# Fitting a helical minibinder to a pyrophosphohydrolase

The surface this binder covers is a stretch of helices and loops near the C-terminus of a Roseobacteraceae nucleoside triphosphate pyrophosphohydrolase, along with a loop from earlier in the chain. It mixes prolines and other nonpolar residues with charged side chains.

Target sequence: MTTTYEEFSGAKIALIEGTRVVTYLRDNKPEIPFPGLWDLAGGGQENSETPEQCALRETKEEFGLDIDASRVVWRERCQAFTDTTKHSYFLVAHITPTEIATICFGDEGQYWQMMEIEAFLSHPKAIPQLQERLARFLSSQNC

Starting binder sequence: QPSASLAELWELADAFGAMNGLSRDDPRTRPRFRAEAERSFQARLSVLELRGLDADYRAVLREALAEVRAQ

The binder has 71 residues in three helices, with the first two making most of the contacts. Each variant mutates the best design so far, the incumbent, and is compared with it. Every structure and outcome here is a computed prediction, and no binding has been measured.

## 1. Asp14 to Ile, Arg51 to Asn

Binder Asp14 has no steady target contact, while Arg51 forms a salt bridge with target Glu118 and rests against Leu121. The variant ranks lower, and no reliable pose emerges. Short, neutral Asn probably cannot replace arginine's reach and charge, though Ile14 may contribute to the loss.

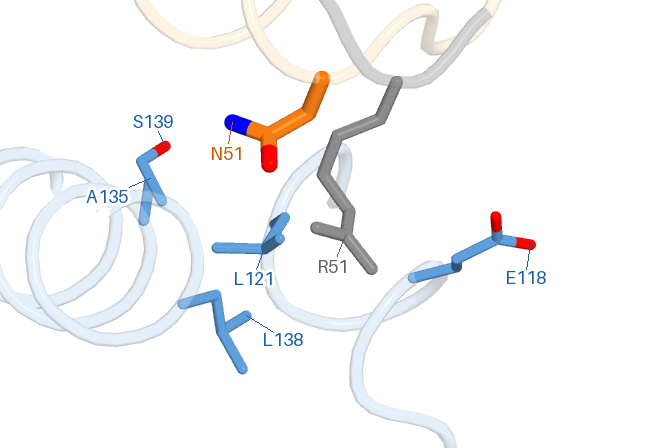
Arg51 to Asn near Glu118 and Leu121, with the old side chain in gray, the new one in orange and target residues in blue. Dashes in these pictures mark polar contacts in a single prediction; the text goes by what most predictions agree on, which may be fewer bonds.

## 2. Leu12 to Phe, Arg39 to Phe

Leu12, in helix 1, lies against target Leu37, and Arg39, in helix 2, pairs with target Glu132. The result is expected to be a weaker binder and cannot be placed with confidence. Either the lost charge pair or a bulky ring at position 12 could be responsible.

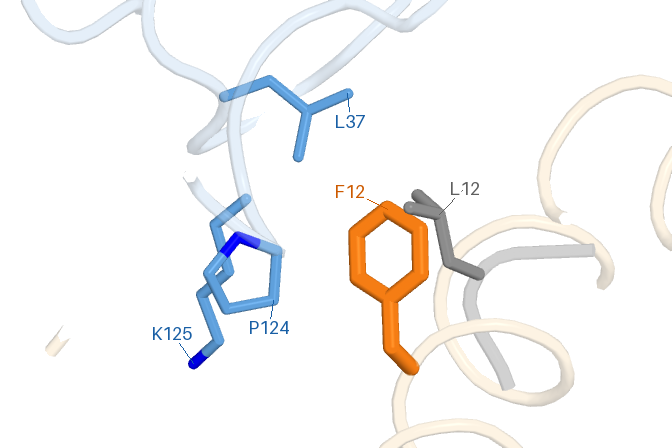
Leu12 to Phe, with target Leu37, Pro124 and Lys125.

## 3. Arg39 to Tyr, Tyr57 to Phe

Arg39 is the partner of target Glu132, and Tyr57, in helix 3, sits against target Ser122 and Pro124. This pair ranks lower, leaving the pose uncertain. It removes both a positive charge and a hydroxyl group, and their effects cannot be separated.

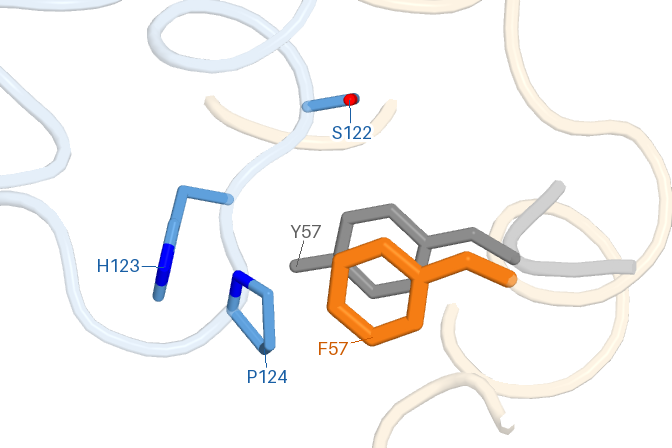
Tyr57 to Phe beside target Ser122, His123 and Pro124.

## 4. Arg44 to Phe

Arg44 extends from helix 2 to lie against target Pro128. With Phe in its place, the design ranks lower and has no dependable pose. Aromatic rings often stack well on proline, so the result suggests that this spot needs something more, perhaps arginine's flexibility or polar tip.

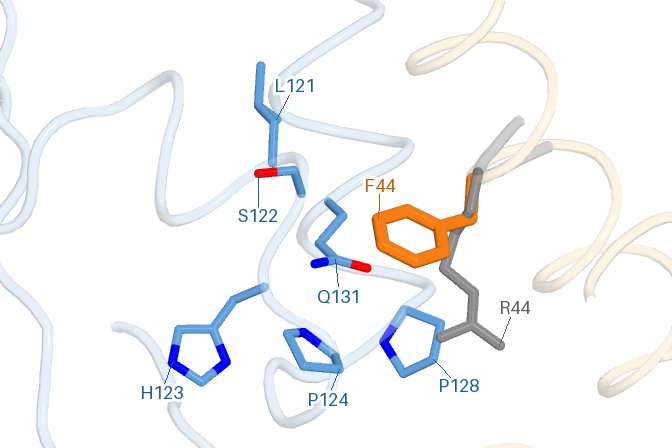
Arg44 to Phe among target Pro124, Pro128 and Gln131.

## 5. Arg44 to Gln

The same arginine, resting on target Pro128, now becomes a shorter, neutral residue. A weaker binder is expected, again without a settled pose. Polarity alone appears insufficient, which points to arginine's length or charge.

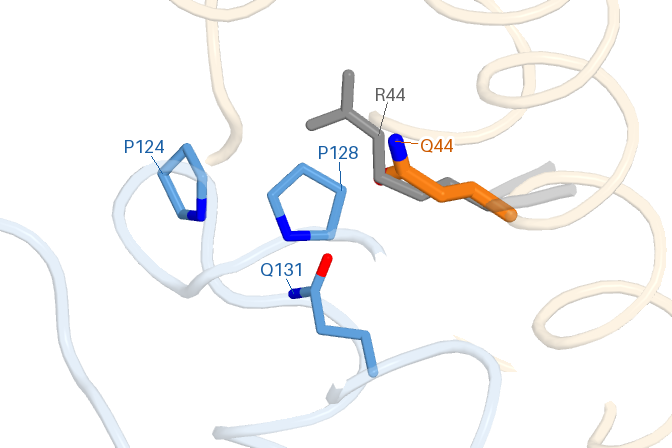
Arg44 to Gln, with target Pro124, Pro128 and Gln131.

## 6. Met19 to Glu, Leu50 to Lys

Met19 covers target Pro33 and Phe34, whereas Leu50 only grazes target Ser139. The variant ranks lower, and its placement is unresolved. A carboxylate is a poor partner for those nonpolar rings, making Glu19 the likelier cause, although Lys50 is not tested alone.

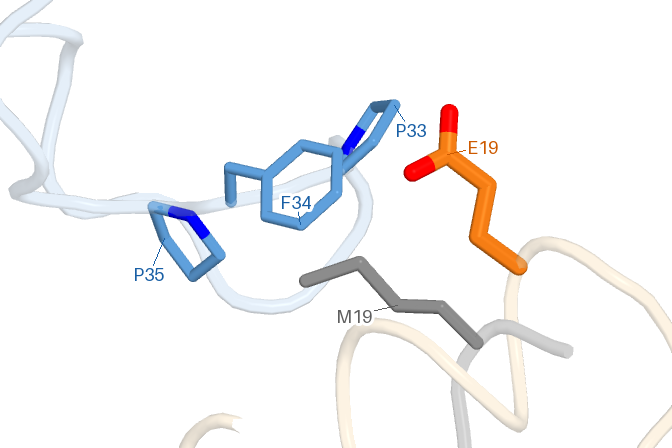
Met19 to Glu next to target Pro33, Phe34 and Pro35.

## 7. Leu12 to Gln, Asp54 to Ser

Leu12 contacts target Leu37, and Asp54, in the loop after helix 2, brushes target Ser122. Together the mutations rank far higher, and this variant becomes the incumbent.

Gln12 hydrogen-bonds to the backbone of target Pro124, and binder Glu8 gains a salt bridge with target Lys125. Ser54 still only skims Ser122. The new hydrogen bond plausibly fixes helix 1 in place, but removing Asp54's negative charge near target Glu118 could also help.

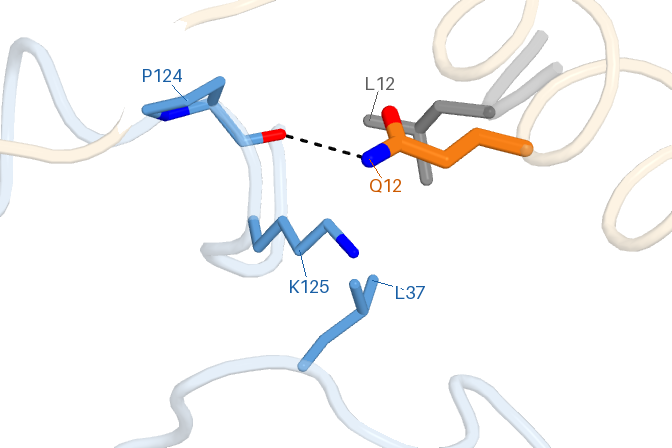
Leu12 to Gln, with target Leu37, Pro124 and Lys125.

## 8. Ala4 to Val

Ala4, in the binder's N-terminal loop, sits against target Pro124. The valine version is expected to be a stronger binder and takes over as incumbent. Val4 touches the same proline, and its extra methyl groups probably cover more of the ring.

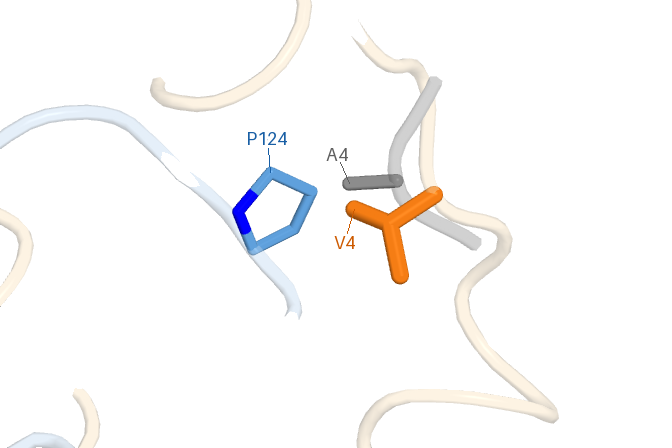
Ala4 to Val against target Pro124.

## 9. Val47 to Phe

Val47, in helix 2, meets the small target residue Ala135. Enlarging it gives a variant that ranks lower.

Phe47 spreads across target Leu121, Gln131, Glu132 and Ala135, and binder Ser40 gains a hydrogen bond to Glu132. However, Arg51 loses its salt bridge with target Glu118. The ring may push the helix out of its preferred seat, so that wider contact brings no net benefit.

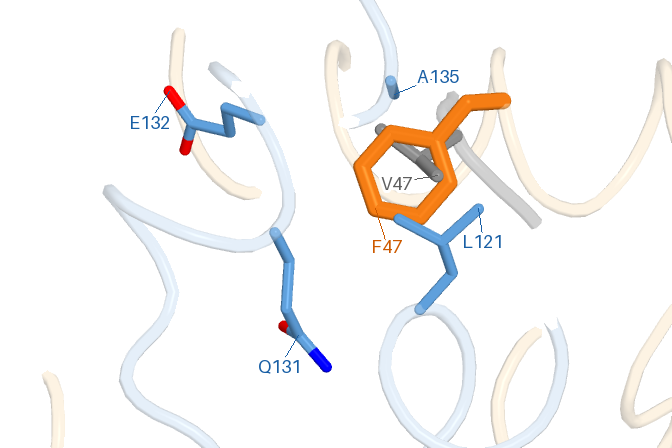
Val47 to Phe among target Leu121, Gln131, Glu132 and Ala135.

## 10. Arg44 to Tyr, Val47 to Thr

These neighbors on helix 2 touch target Pro128 and Ala135, respectively. The variant is expected to be a much weaker binder, and no trustworthy pose is found. Losing Arg44 has already proved costly on its own, and Thr47 may add to that by putting a hydroxyl against a nonpolar spot.

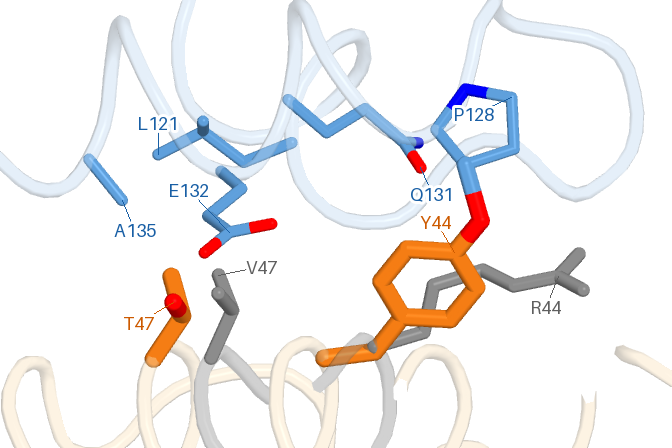
Arg44 to Tyr and Val47 to Thr, with target Pro128, Gln131 and Ala135.

## 11. Gln12 to Ile, Met19 to Leu, Glu36 to Gln

Gln12 hydrogen-bonds to the target backbone at Pro124, Met19 contacts target Pro33, Phe34 and Thr82, and Glu36 lightly touches target Gln129. The combination ranks far lower.

Ile12 leans on target Lys125, Leu19 trades Thr82 for Pro35, and Gln36 has no steady partner. Binder Glu8 and Arg39 lose their salt bridges, although Arg44 gains hydrogen bonds to the target backbone. Isoleucine's side chain cannot hydrogen-bond, a plausible cause that this variant does not isolate.

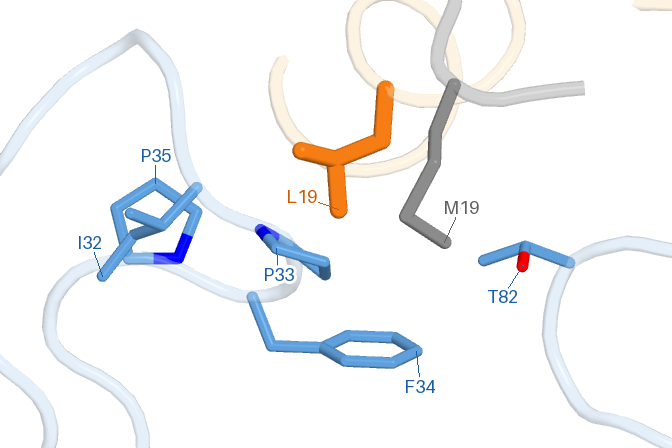
Met19 to Leu near target Pro33, Phe34, Pro35 and Thr82.

## 12. Glu8 to Arg, Tyr57 to Phe

Glu8 forms a salt bridge with target Lys125, and Tyr57 rests on target Ser122 and Pro124. A much weaker binder is expected, with no convincing pose. Arg8 would face a like charge, which may be enough to explain this. Phe57 again comes with another mutation, so its own effect stays unknown.

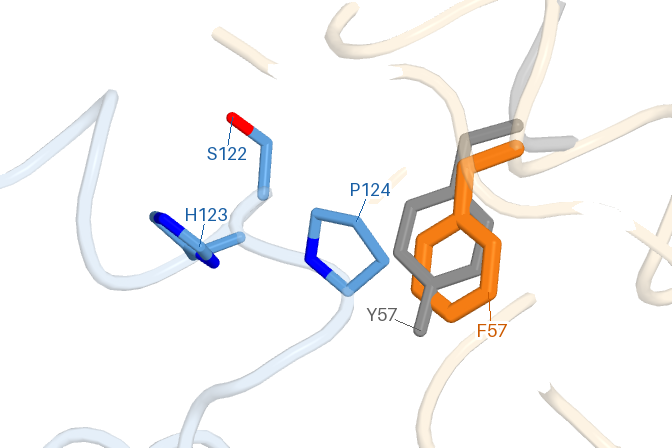
An overlay of Tyr57 to Phe beside target Ser122, His123 and Pro124.

## 13. Glu8 to Lys

Here the partner of target Lys125 changes alone. The design ranks far lower and loses its well-defined pose. Reversing the charge at position 8 is therefore sufficient for a large drop, probably because attraction to Lys125 turns into repulsion.

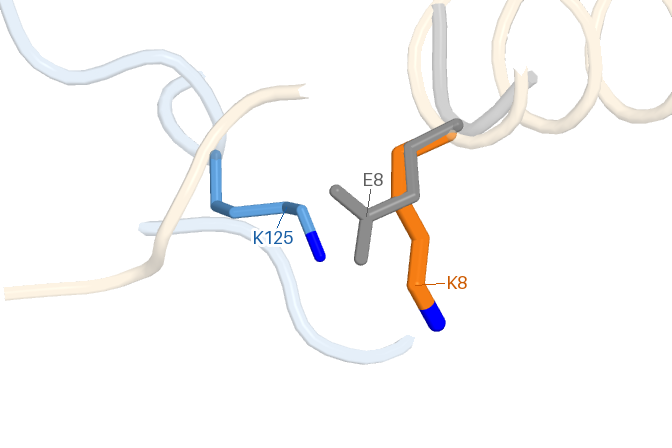
An overlay of Glu8 to Lys beside target Lys125.

## 14. Val4 to Ala, Met19 to Phe

Val4 touches target Pro124, and Met19 lies across target Pro33, Phe34 and Thr82. This variant ranks higher and is the new incumbent.

Ala4 keeps the proline contact, while Phe19 settles against target Glu31, Ile32 and Pro33. Binder Phe16 reaches target Thr82, Gln12 reaches target Leu37, and Arg44 hydrogen-bonds to the backbone of target His123, though Arg39 loses its salt bridge. Since valine earlier outranked alanine, the gain probably comes from the broad ring of Phe19 covering this loop.

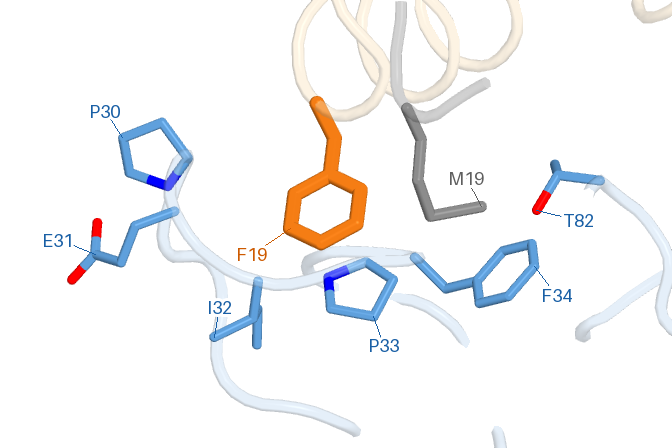
Met19 to Phe along target Glu31, Ile32, Pro33 and Phe34.

## 15. Gln1 to Leu, Glu8 to Tyr

In the incumbent, Gln1 hydrogen-bonds to target Ser122 and Glu8 lies against target Lys125. The changed design is expected to be a weaker binder.

Leu1 only brushes target Glu118, Ala119 and Ser122. Tyr8 stays against Lys125, but binder Gln12 loses its hydrogen bond to Pro124 and its contact with target Leu37. Giving up polar interactions likely loosens this end of the binder.

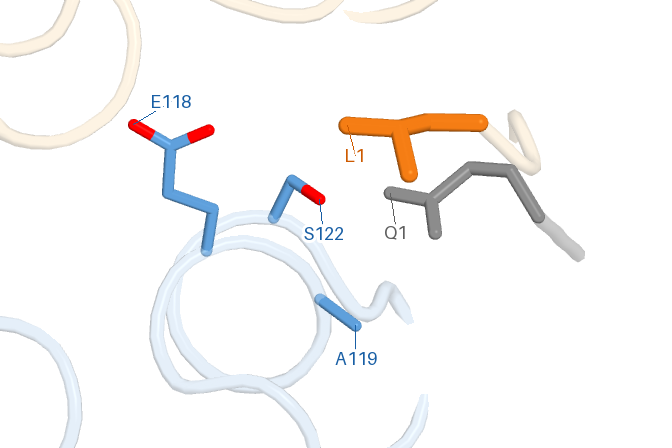
Gln1 to Leu near target Glu118, Ala119 and Ser122.

## 16. Ser46 to Phe, Leu48 to Phe, Arg58 to Gln

Leu48 rests on target Ser122, while Ser46 and Arg58 have no steady target contact. The trio ranks far higher and replaces the incumbent.

The pose shifts, with Phe46 against target Ser139, Phe48 against target Glu118 and Leu121, and Gln58 still without a partner. Binder Ala4 gains a backbone-to-backbone hydrogen bond with Ser122, Glu8 meets Pro124, and Gln12 bonds to the His123 backbone, while Gln1 releases Ser122. The added rings may seat helix 2 more fully, but no single mutation can take the credit.

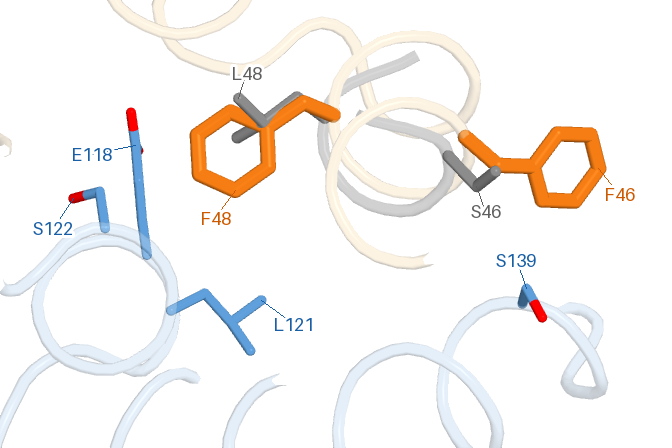
An overlay of Leu48 to Phe and Ser46 to Phe, with target Glu118, Leu121, Ser122 and Ser139.

## 17. Ala4 to Met, Phe16 to Tyr

Ala4 touches target Pro124 and shares a backbone hydrogen bond with Ser122. Phe16 sits among target Phe34, Pro128 and Gln129. The variant is expected to be a much weaker binder.

Met4 keeps Pro124 but loses the hydrogen bond, and Tyr16 retains only Phe34. The long methionine may lift the N-terminal loop away, or the added hydroxyl may crowd a snug site.

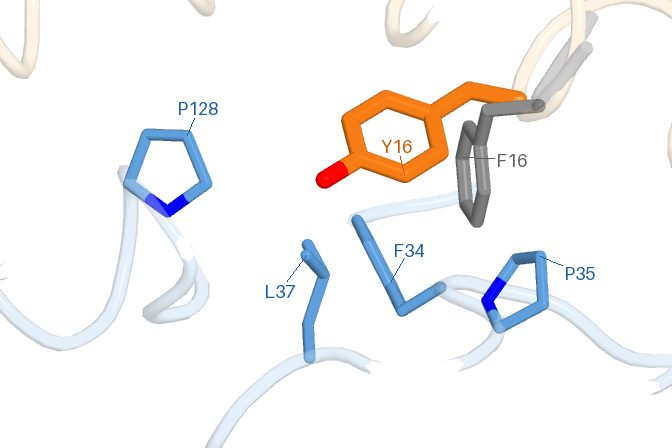
An overlay of Phe16 to Tyr near target Phe34, Leu37 and Pro128.

## 18. Ser3 to Pro, Phe19 to Gln, Glu38 to Arg

Ser3 grazes target Ser122, Phe19 now lies against target Phe34, and Glu38 has no steady target partner. This set ranks far lower, without a reliable pose. Gln19 again brings a polar group to a nonpolar patch, though Pro3 could also distort the loop and Arg38 may play a part.

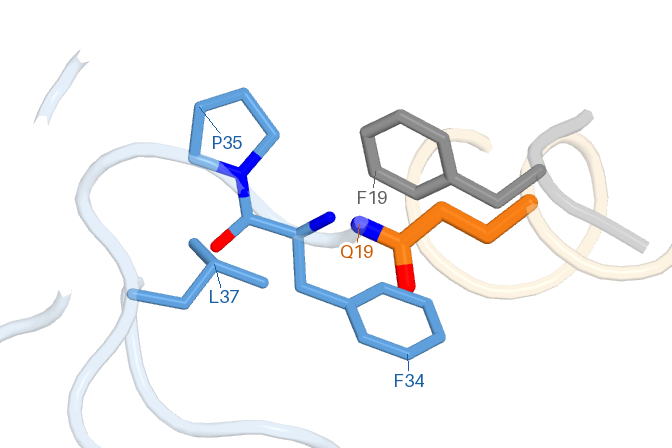
An overlay of Phe19 to Gln beside target Phe34, Pro35 and Leu37.

## What this target wants from a binder

The best design is variant 16, which ranks far higher than the start and has a confidently predicted interface. It differs from the start by Gln12, Phe19, Phe46, Phe48, Ser54 and Gln58.

Final binder sequence: QPSASLAELWEQADAFGAFNGLSRDDPRTRPRFRAEAERSFQARLFVFELRGLSADYQAVLREALAEVRAQ

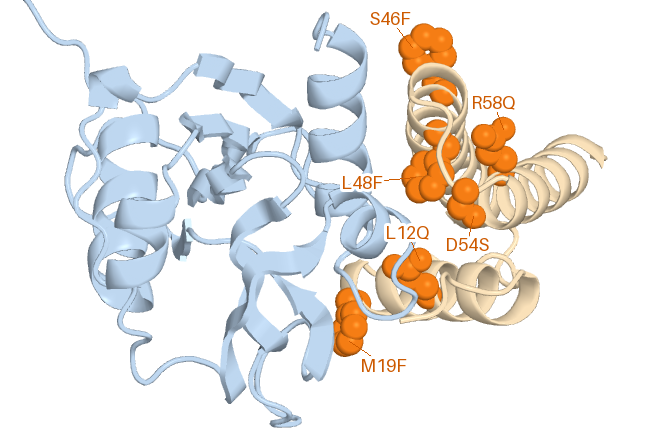
The final complex, with the target in pale blue, the binder in pale orange and side chains that differ from the start as orange spheres.

Along the target loop from His123 to Ala126, the predictions favor polar partners. Binder Gln12 hydrogen-bonds to that backbone and to target Gln131, with Glu8 alongside against Pro124. Position 4 appears to suit a compact residue, Ala or Val. Farther along helix 1, they favor Phe at positions 16 and 19, covering target Phe34.

On helix 2, the favored pattern is a long, positive Arg44 reaching target Gln131, a compact Val47 over target Ala135, and Phe46 and Phe48 on either side. Arg39 pairs with target Glu132, and Arg51 ends up bonded to the backbone of target Leu138. Beyond that helix, Ser54 and Tyr57 meet target Glu118 and Ser122.

The clearest things to avoid, each tested alone, are Lys at position 8, Phe or Gln at 44, and Phe at 47. The predictions also disfavor polar residues at 19 and nonpolar ones at 12, though that evidence comes from combined mutations.